How does a small protein grip a surface that mixes open backbone edges, greasy side chains and scattered charges? The edges need hydrogen-bond partners, the hydrocarbon needs cover, and the charges need water or an opposite charge. That is the problem at this site on phosphoribosyl-AMP cyclohydrolase from Methanosarcinales.

The target sequence: MLMVAYMNDEALKKTLSTGTVHYWSRSRKKLWKKGESSGHLQILKEIFVDCDGDALLLKIEQKGGACHTGYRSCFYRSIDGKIIGERIFDPDEVY

The starting minibinder, of 86 residues: QNYDPVIVPIPESQKLPFFLAMLSYLLENGEKVHRSAVFRQTIRAVRVLKRRSTDPAFARAFSSFRAKFRKKNGDDLLAFVDREMQ

Here is the predicted structure of the unmutated complex.
Amino acid sequence: MLMVAYMNDEALKKTLSTGTVHYWSRSRKKLWKKGESSGHLQILKEIFVDCDGDALLLKIEQKGGACHTGYRSCFYRSIDGKIIGERIFDPDEVY
Amino acid sequence: QNYDPVIVPIPESQKLPFFLAMLSYLLENGEKVHRSAVFRQTIRAVRVLKRRSTDPAFARAFSSFRAKFRKKNGDDLLAFVDREMQ
């Protein structure tokens, strides 16, 4: 599991039409292309809808790392605080 | 395939625009087998929203999409879904 992120309909349409994943920032009220500045783009491969229609599951090709902290996944810390996995890039050099 | 999973939650207020965007995408791209499975789940969710919505804009958007589906496929959307869900 790489991450959980929000889309509105504009972000979904842009993701479908371009094949590159876009999200919607509710705090900034703007569309954002994932990885645009870092080059760590997410290339859309498949989309699934859960049985109740409460979530999309995107299957993507992740360029670089998904997390701005330098980890491949934003789920790099367990509930007891242990870090799982390795930092794959230095965030200070990329962001 | 070794593609990575990302979860995008769909709040109730976003279900209609999301599913209409998905339906429009599938309709434009002409896929049959995989489209049918995703399509059934999408239409099931839209039916639940339609039964609960009093917004005339929802009714108009859904009716407009149903007309587009008939024009492109020569078949009624809801009849098609009923056959596929058997």
């Amino acid at each position: 599991m790489l991450m959980v992120a929000y889309m509105n309909d504009e972000a979904l349409k842009k993701t479908l039409s371009t094949g590159t994943v876009h999200y919607w920032s509710r705090s900034r009220k703007k569309l954002w292309k994932k990885g645009e500045s870092s080059g760590h783009l997410q290339i859309l491969k498949e989309i699934f809808v859960d049985c109740d229609g409460d979530a999309l599951l995107l299957k993507i090709e992740q360029k670089g790392g998904a997390c701005h902290t330098g980890y491949r996944s934003c789920f790099y810390r367990s509930i007891d605080g242990k870090i799982i996995g390795e930092r794959i890039f230095d965030p200070d050099e990329v962001y | 395939q070794n593609y990575d999973p990302v979860i995008v939650p769909i709040p109730e207020s976003q279900k209609l625009p999301f599913f209409l965007a998905m339906l429009s995408y599938l309709l434009e791209n002409g896929e049959k087998v995989h489209r049918s499975a995703v399509f059934r789940q999408t239409i099931r969710a839209v039916r639940v929203l339609k039964r609960r919505s009093t917004d005339p804009a929802f009714a108009r958007a859904f009716s407009s999409f149903r007309a587009k589906f008939r024009k492109k496929n020569g078949d009624d959307l809801l009849a098609f879904v009923d056959r596929e869900m058997q």

Every structure and binding verdict here comes from computation rather than experiment.

The binder's first strand, residues 4 to 9, hydrogen-bonds to two stretches of target backbone, around M3 and L58. Its first helix lies against target L12, K13 and L16, and its second reaches target V49. Each mutant alters the reference, meaning the best binder so far, and is compared with it.

Would the binder hold the target more firmly with V6L, V8W and A21W? No, far less firmly, by prediction. The strand valines touch target residues including L2, M3 and M7, while binder A21 meets target K13. All three side chains grow, so crowding is plausible, but the mutant has no reliable pose to confirm it.

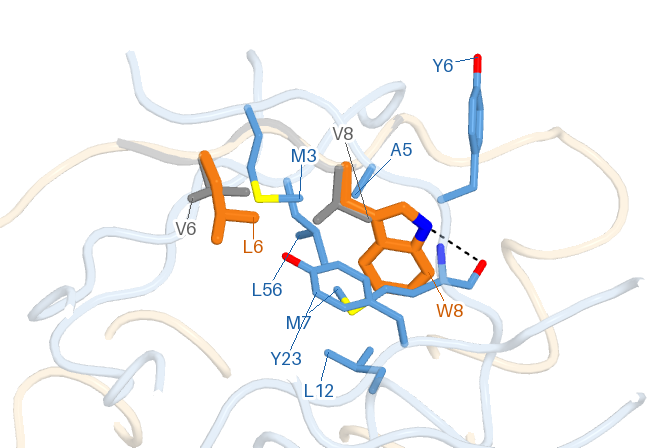
V8W and V6L near target M3, M7 and L56, with old side chains gray, new ones orange and target residues blue. In every panel, a dashed line is a polar contact in that particular model; the text goes by what most predictions agree on, which may be fewer bonds.

What do Q14P and K15L do to the strength of the complex? They are predicted to weaken it greatly. Leucine cannot keep the salt bridge from binder K15 to target D54, and proline may disturb the first helix. Both explanations are inferences, since the mutant's placement is uncertain.

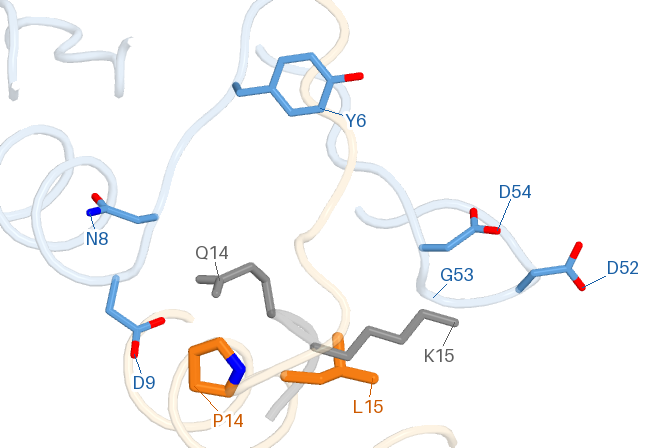
K15L and Q14P near target Y6, G53 and D54.

Do V8D and F18Y help, hurt or make no difference? They hurt predicted binding. Binder V8 and F18 both touch target M7 in a largely hydrophobic patch. No dependable pose emerges, but burying a carboxylate or a hydroxyl there would probably be costly.

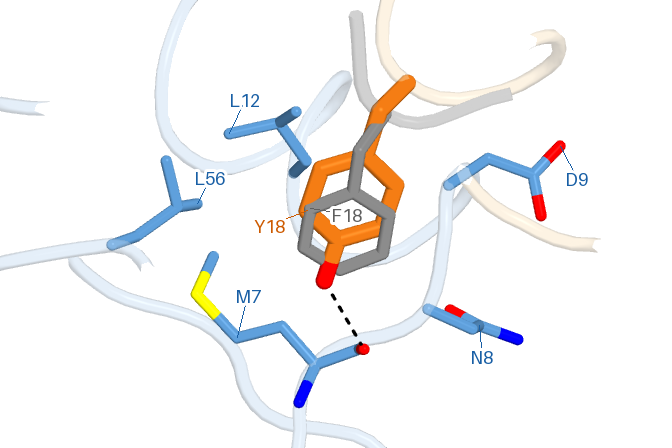
F18Y among target M7, L12 and L56.

Is binding lower or higher after P9L and F19W? Neither; it is computed to be essentially the same. Binder L9 adds backbone hydrogen bonds to target A5 and M7, and W19 reaches target L56. Binder I10, however, loses its backbone bond to target D54 and its contact with L56, so gains and losses may cancel.

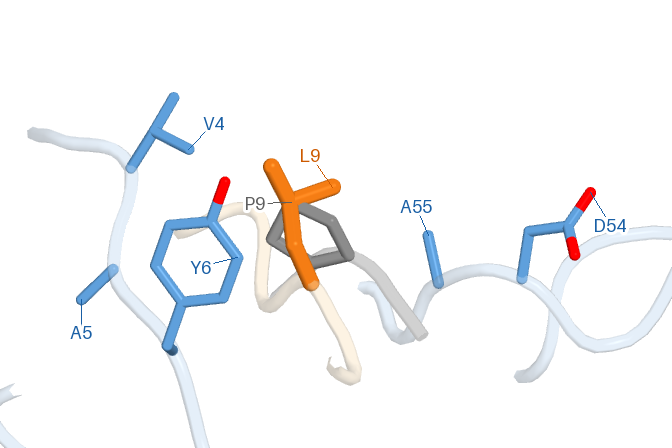
P9L beside target V4, A5 and Y6.

What happens when the binder carries I7V and M22L? Predicted binding stays about level. Valine gives up target L57 but keeps the strand's backbone bonds to target M3 and A5, which may matter more. Leucine only grazes target L12, where methionine rests against it.

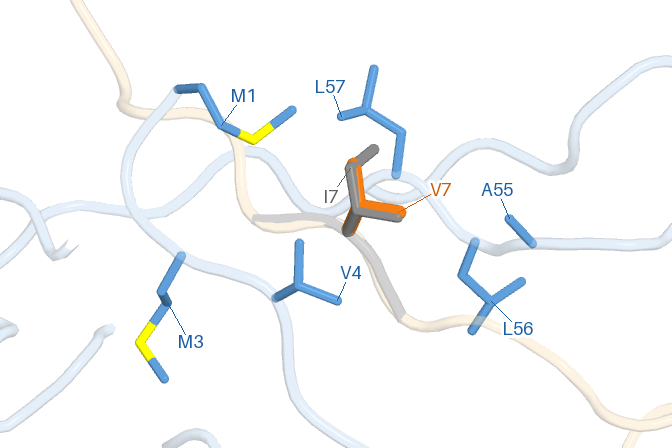
I7V near target M1, M3 and L57.

Should V6Q, F19M and V38Y go into affinity maturation? No; they seem to undermine predicted binding. Binder Y38 gains target I47, but Q6 loses target L2 and Y23, and M19 leaves target V49 and G53. Binder P5 also loses a backbone bond, suggesting a loosened strand.

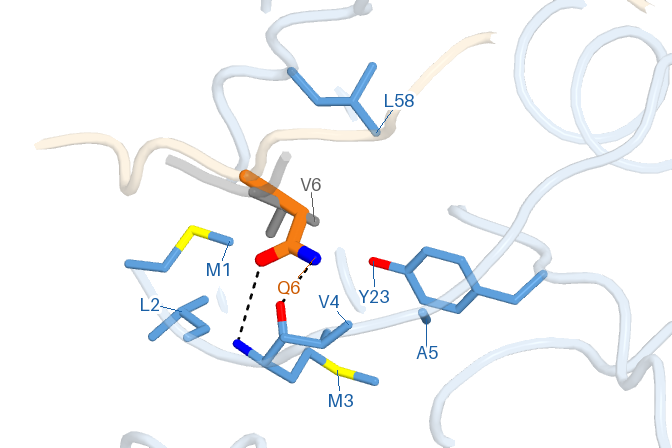
V6Q near target L2, M3 and Y23.

Would I7V, M22L and T42S give a firmer hold? No, the modelled hold is about as firm as before. The first two changes again shed some packing, and serine removes a glancing contact between the second helix and target V49. Binder V38 now touches that valine, perhaps compensating.

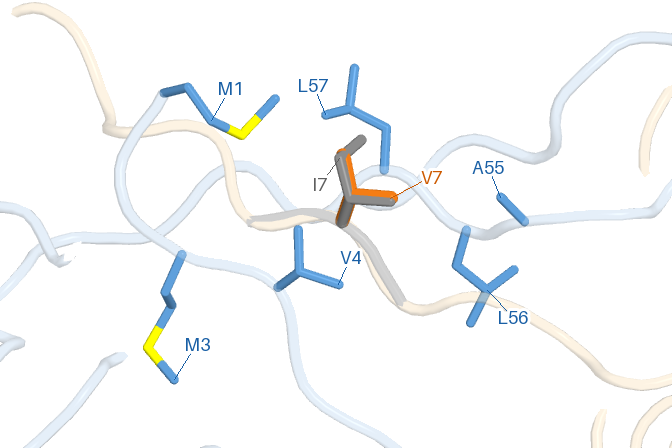
I7V with target M1, V4 and L57.

What do I7V and P17K do to the complex? They strengthen it greatly in the prediction, and this mutant becomes the reference. Binder V7 keeps its backbone bonds, and K17 touches target D9 as proline does. Lysine may suit that acidic neighbour, though no salt bridge appears. The second helix gains target L44, I47 and F48, while binder F19 loses target V49 and G53. These contacts do not readily explain so large a gain, and neither change is tested alone.

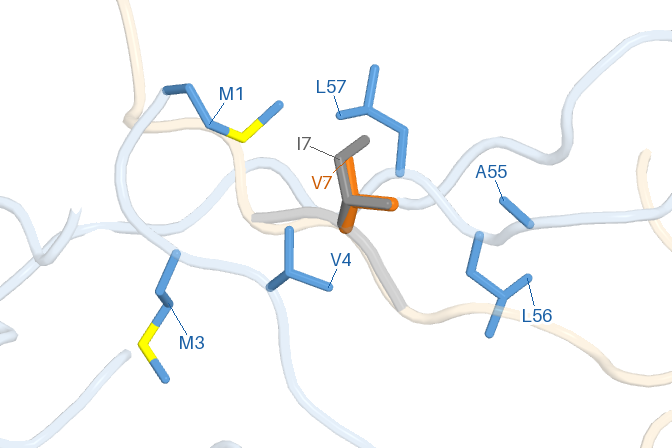
I7V alongside target M1, M3 and L57.

Are D4I, Q14Y and Q41Y helpful, harmful or neutral? They are predicted to be very harmful. Isoleucine cannot replace the salt bridge from binder D4 to target R72, and tyrosine may not fit where binder Q41 hydrogen-bonds to target E46 and I47. Without a trustworthy pose, the cause stays open.

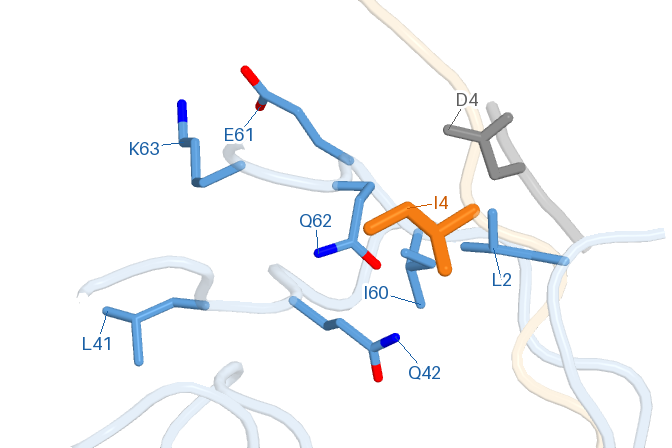
D4I, laid onto the earlier design's pose, near target L2 and I60.

Is binding lower or higher after S24E, A37K and Q41N? Higher, as computed, and all three carry forward into the new reference. Two marginal contacts become salt bridges: binder E24 with target K13, and binder K37 with target E46. The shorter N41 keeps the hydrogen bond to the backbone of target I47 but gives up the one to E46. Charge pairing on both helices is a likely reason, though the credit cannot be divided.

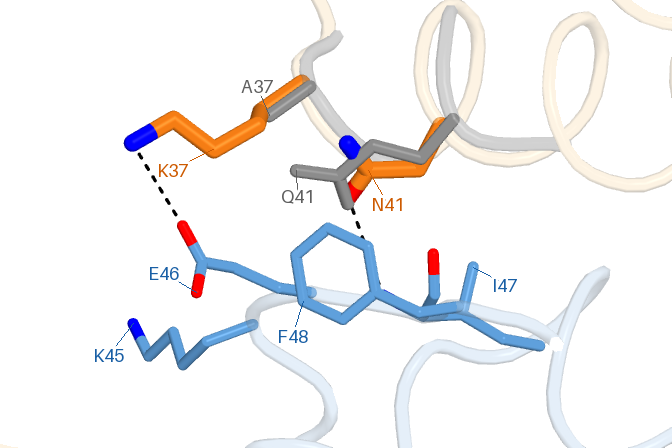
Q41N and A37K beside target K45, E46, I47 and F48.

What happens to binding with M22I and N41W? It is expected to deteriorate sharply. Binder I22 only brushes target L12. Tryptophan loses the hydrogen bond to target I47 and lies against target V49, D52 and G53 instead, which suggests a displaced second helix.

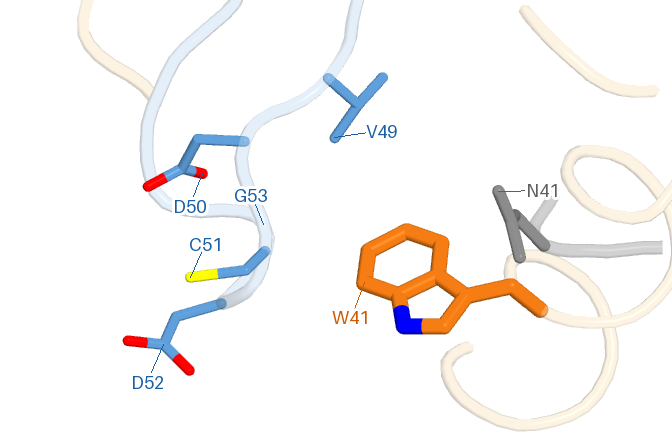
N41W near target V49, D52 and G53, with the old binder laid onto the new pose.

Are D4I, V6A and K15Y worth taking forward? No; predicted binding falls steeply. They remove the charges that pair with target R72 and D54 and shrink a side chain that touches target L2, M3 and Y23. Any of these could matter, and the mutant finds no convincing pose.

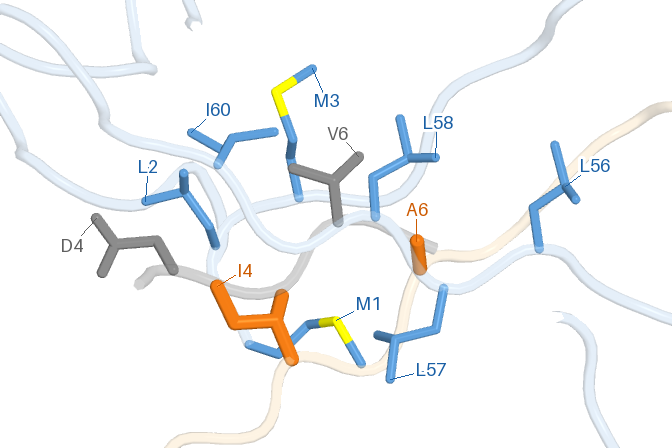
D4I and V6A, laid onto the earlier design's pose, near target L2, M3 and I60.

Would the binder grip more firmly with P5M, V6L and A45F? No, the computed grip is far weaker. Binder M5 adds target L57 and K59, but L6 trades target L2 and Y23 for L58 and I60, and F45 loses alanine's contact with target V49. Binder D4 and V8 also lose packing, so the extra bulk may unseat the strand.

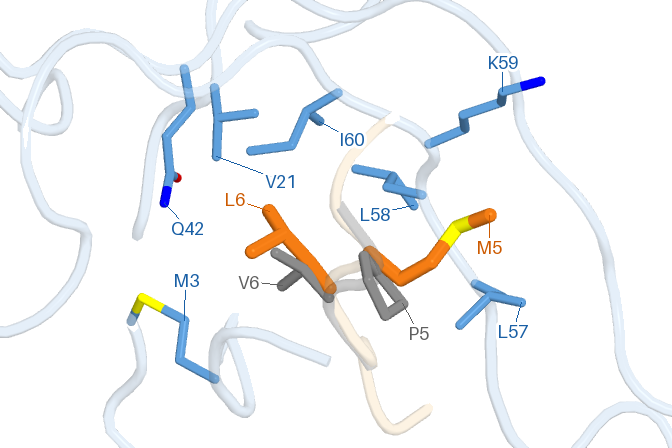
V6L and P5M among target M3, L57, L58 and I60.

What do M22H, E24A and L49A do to the strength of the complex? They weaken it severely in the model. All three positions let go of their target partners, L12, K13 and G53 respectively. Losing packing and a salt bridge together probably leaves the helices poorly anchored.

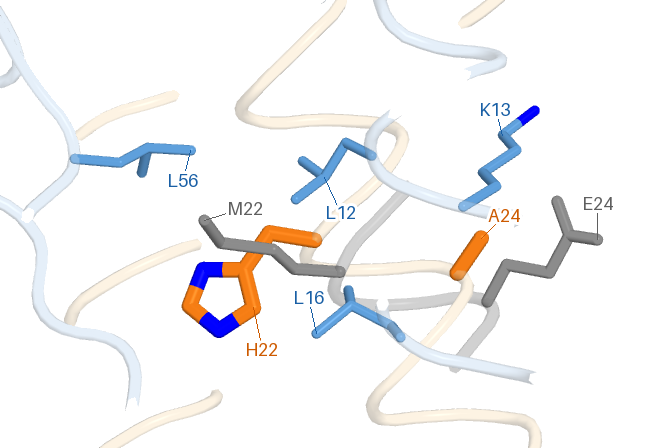
M22H and E24A near target L12, K13 and L16.

Do Q14N, K15P and E24D help, hurt or do neither? They hurt predicted binding badly. Proline removes the bonds from binder K15 to target G53 and D54 and may distort the helix. Binder D24 still pairs with target K13 but no longer lies against it, and the bridge from binder K37 to target E46 disappears.

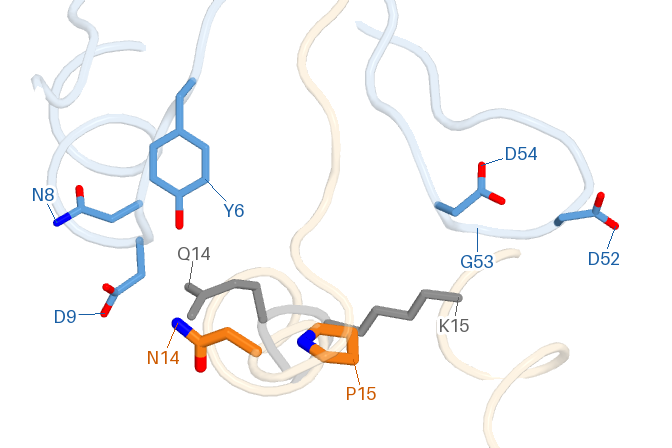
K15P and Q14N near target N8, G53 and D54.

Is binding lower or higher after V7I, K17P and R83K? Neither; the prediction hardly moves. Binder I7 regains target L57, P17 still touches target D9, and position 83 makes no lasting contact. Undoing the earlier, strongly favorable pair thus costs little here. The intervening changes may make it dispensable, but the contacts do not settle this.

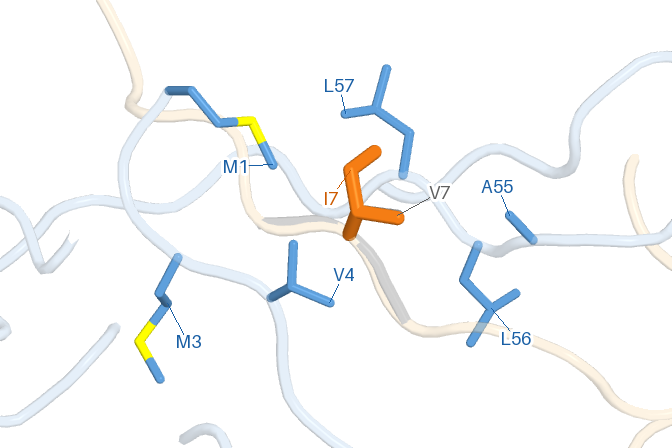
V7I near target M1, M3 and L57.

What happens when the binder carries Q1K, I10W and Q14F? Modelled binding deteriorates. Position 1 stays off the target, binder W10 adds target V49 and G53, and F14 meets target N8. Yet binder V8 and F18 both lose target L56, so the new bulk may displace packing that already fits.

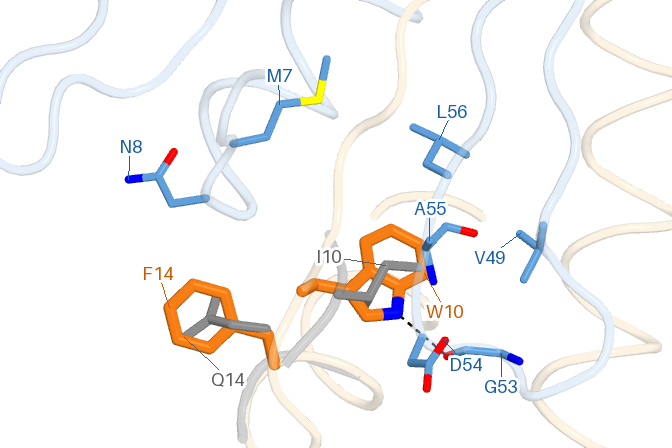
I10W and Q14F among target N8, V49, D54 and L56.

The best design overall carries I7V, P17K, S24E, A37K and Q41N. It is predicted to bind far better than the start, with a confidently modelled interface.

Its sequence: QNYDPVVVPIPESQKLKFFLAMLEYLLENGEKVHRSKVFRNTIRAVRVLKRRSTDPAFARAFSSFRAKFRKKNGDDLLAFVDREMQ

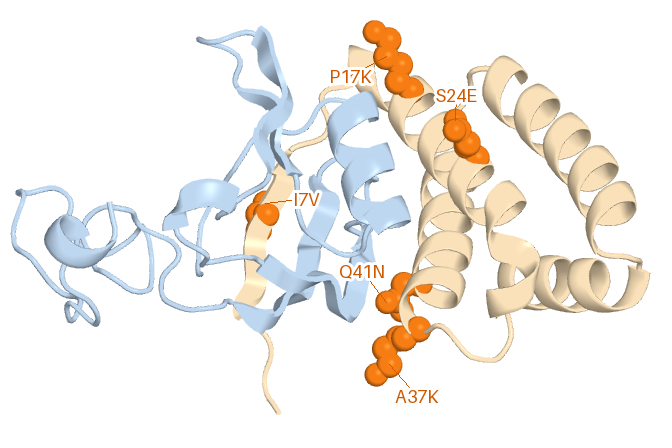
The final complex, with the target pale blue, the binder pale orange and side chains that differ from the start as orange spheres.

What does this target want? The predictions favor a binder strand that pairs with target backbone on both sides, with compact valines at 6 and 8 and either valine or isoleucine at 7. Binder I10 and F18 cover target L56, while methionine at 22 meets target L12, with leucine apparently tolerated.

Around that core, they favor complementary charges: binder D4, K15, E24 and K37 opposite target R72, D54, K13 and E46. An amide at binder position 41 reaches the backbone of target I47. They disfavor bulky or polar replacements at 6 and 8, large aromatics at 10, 41 and 45, proline at 14 or 15, and the loss of salt bridges. Because every mutant combines changes, each of these single-position preferences remains an inference.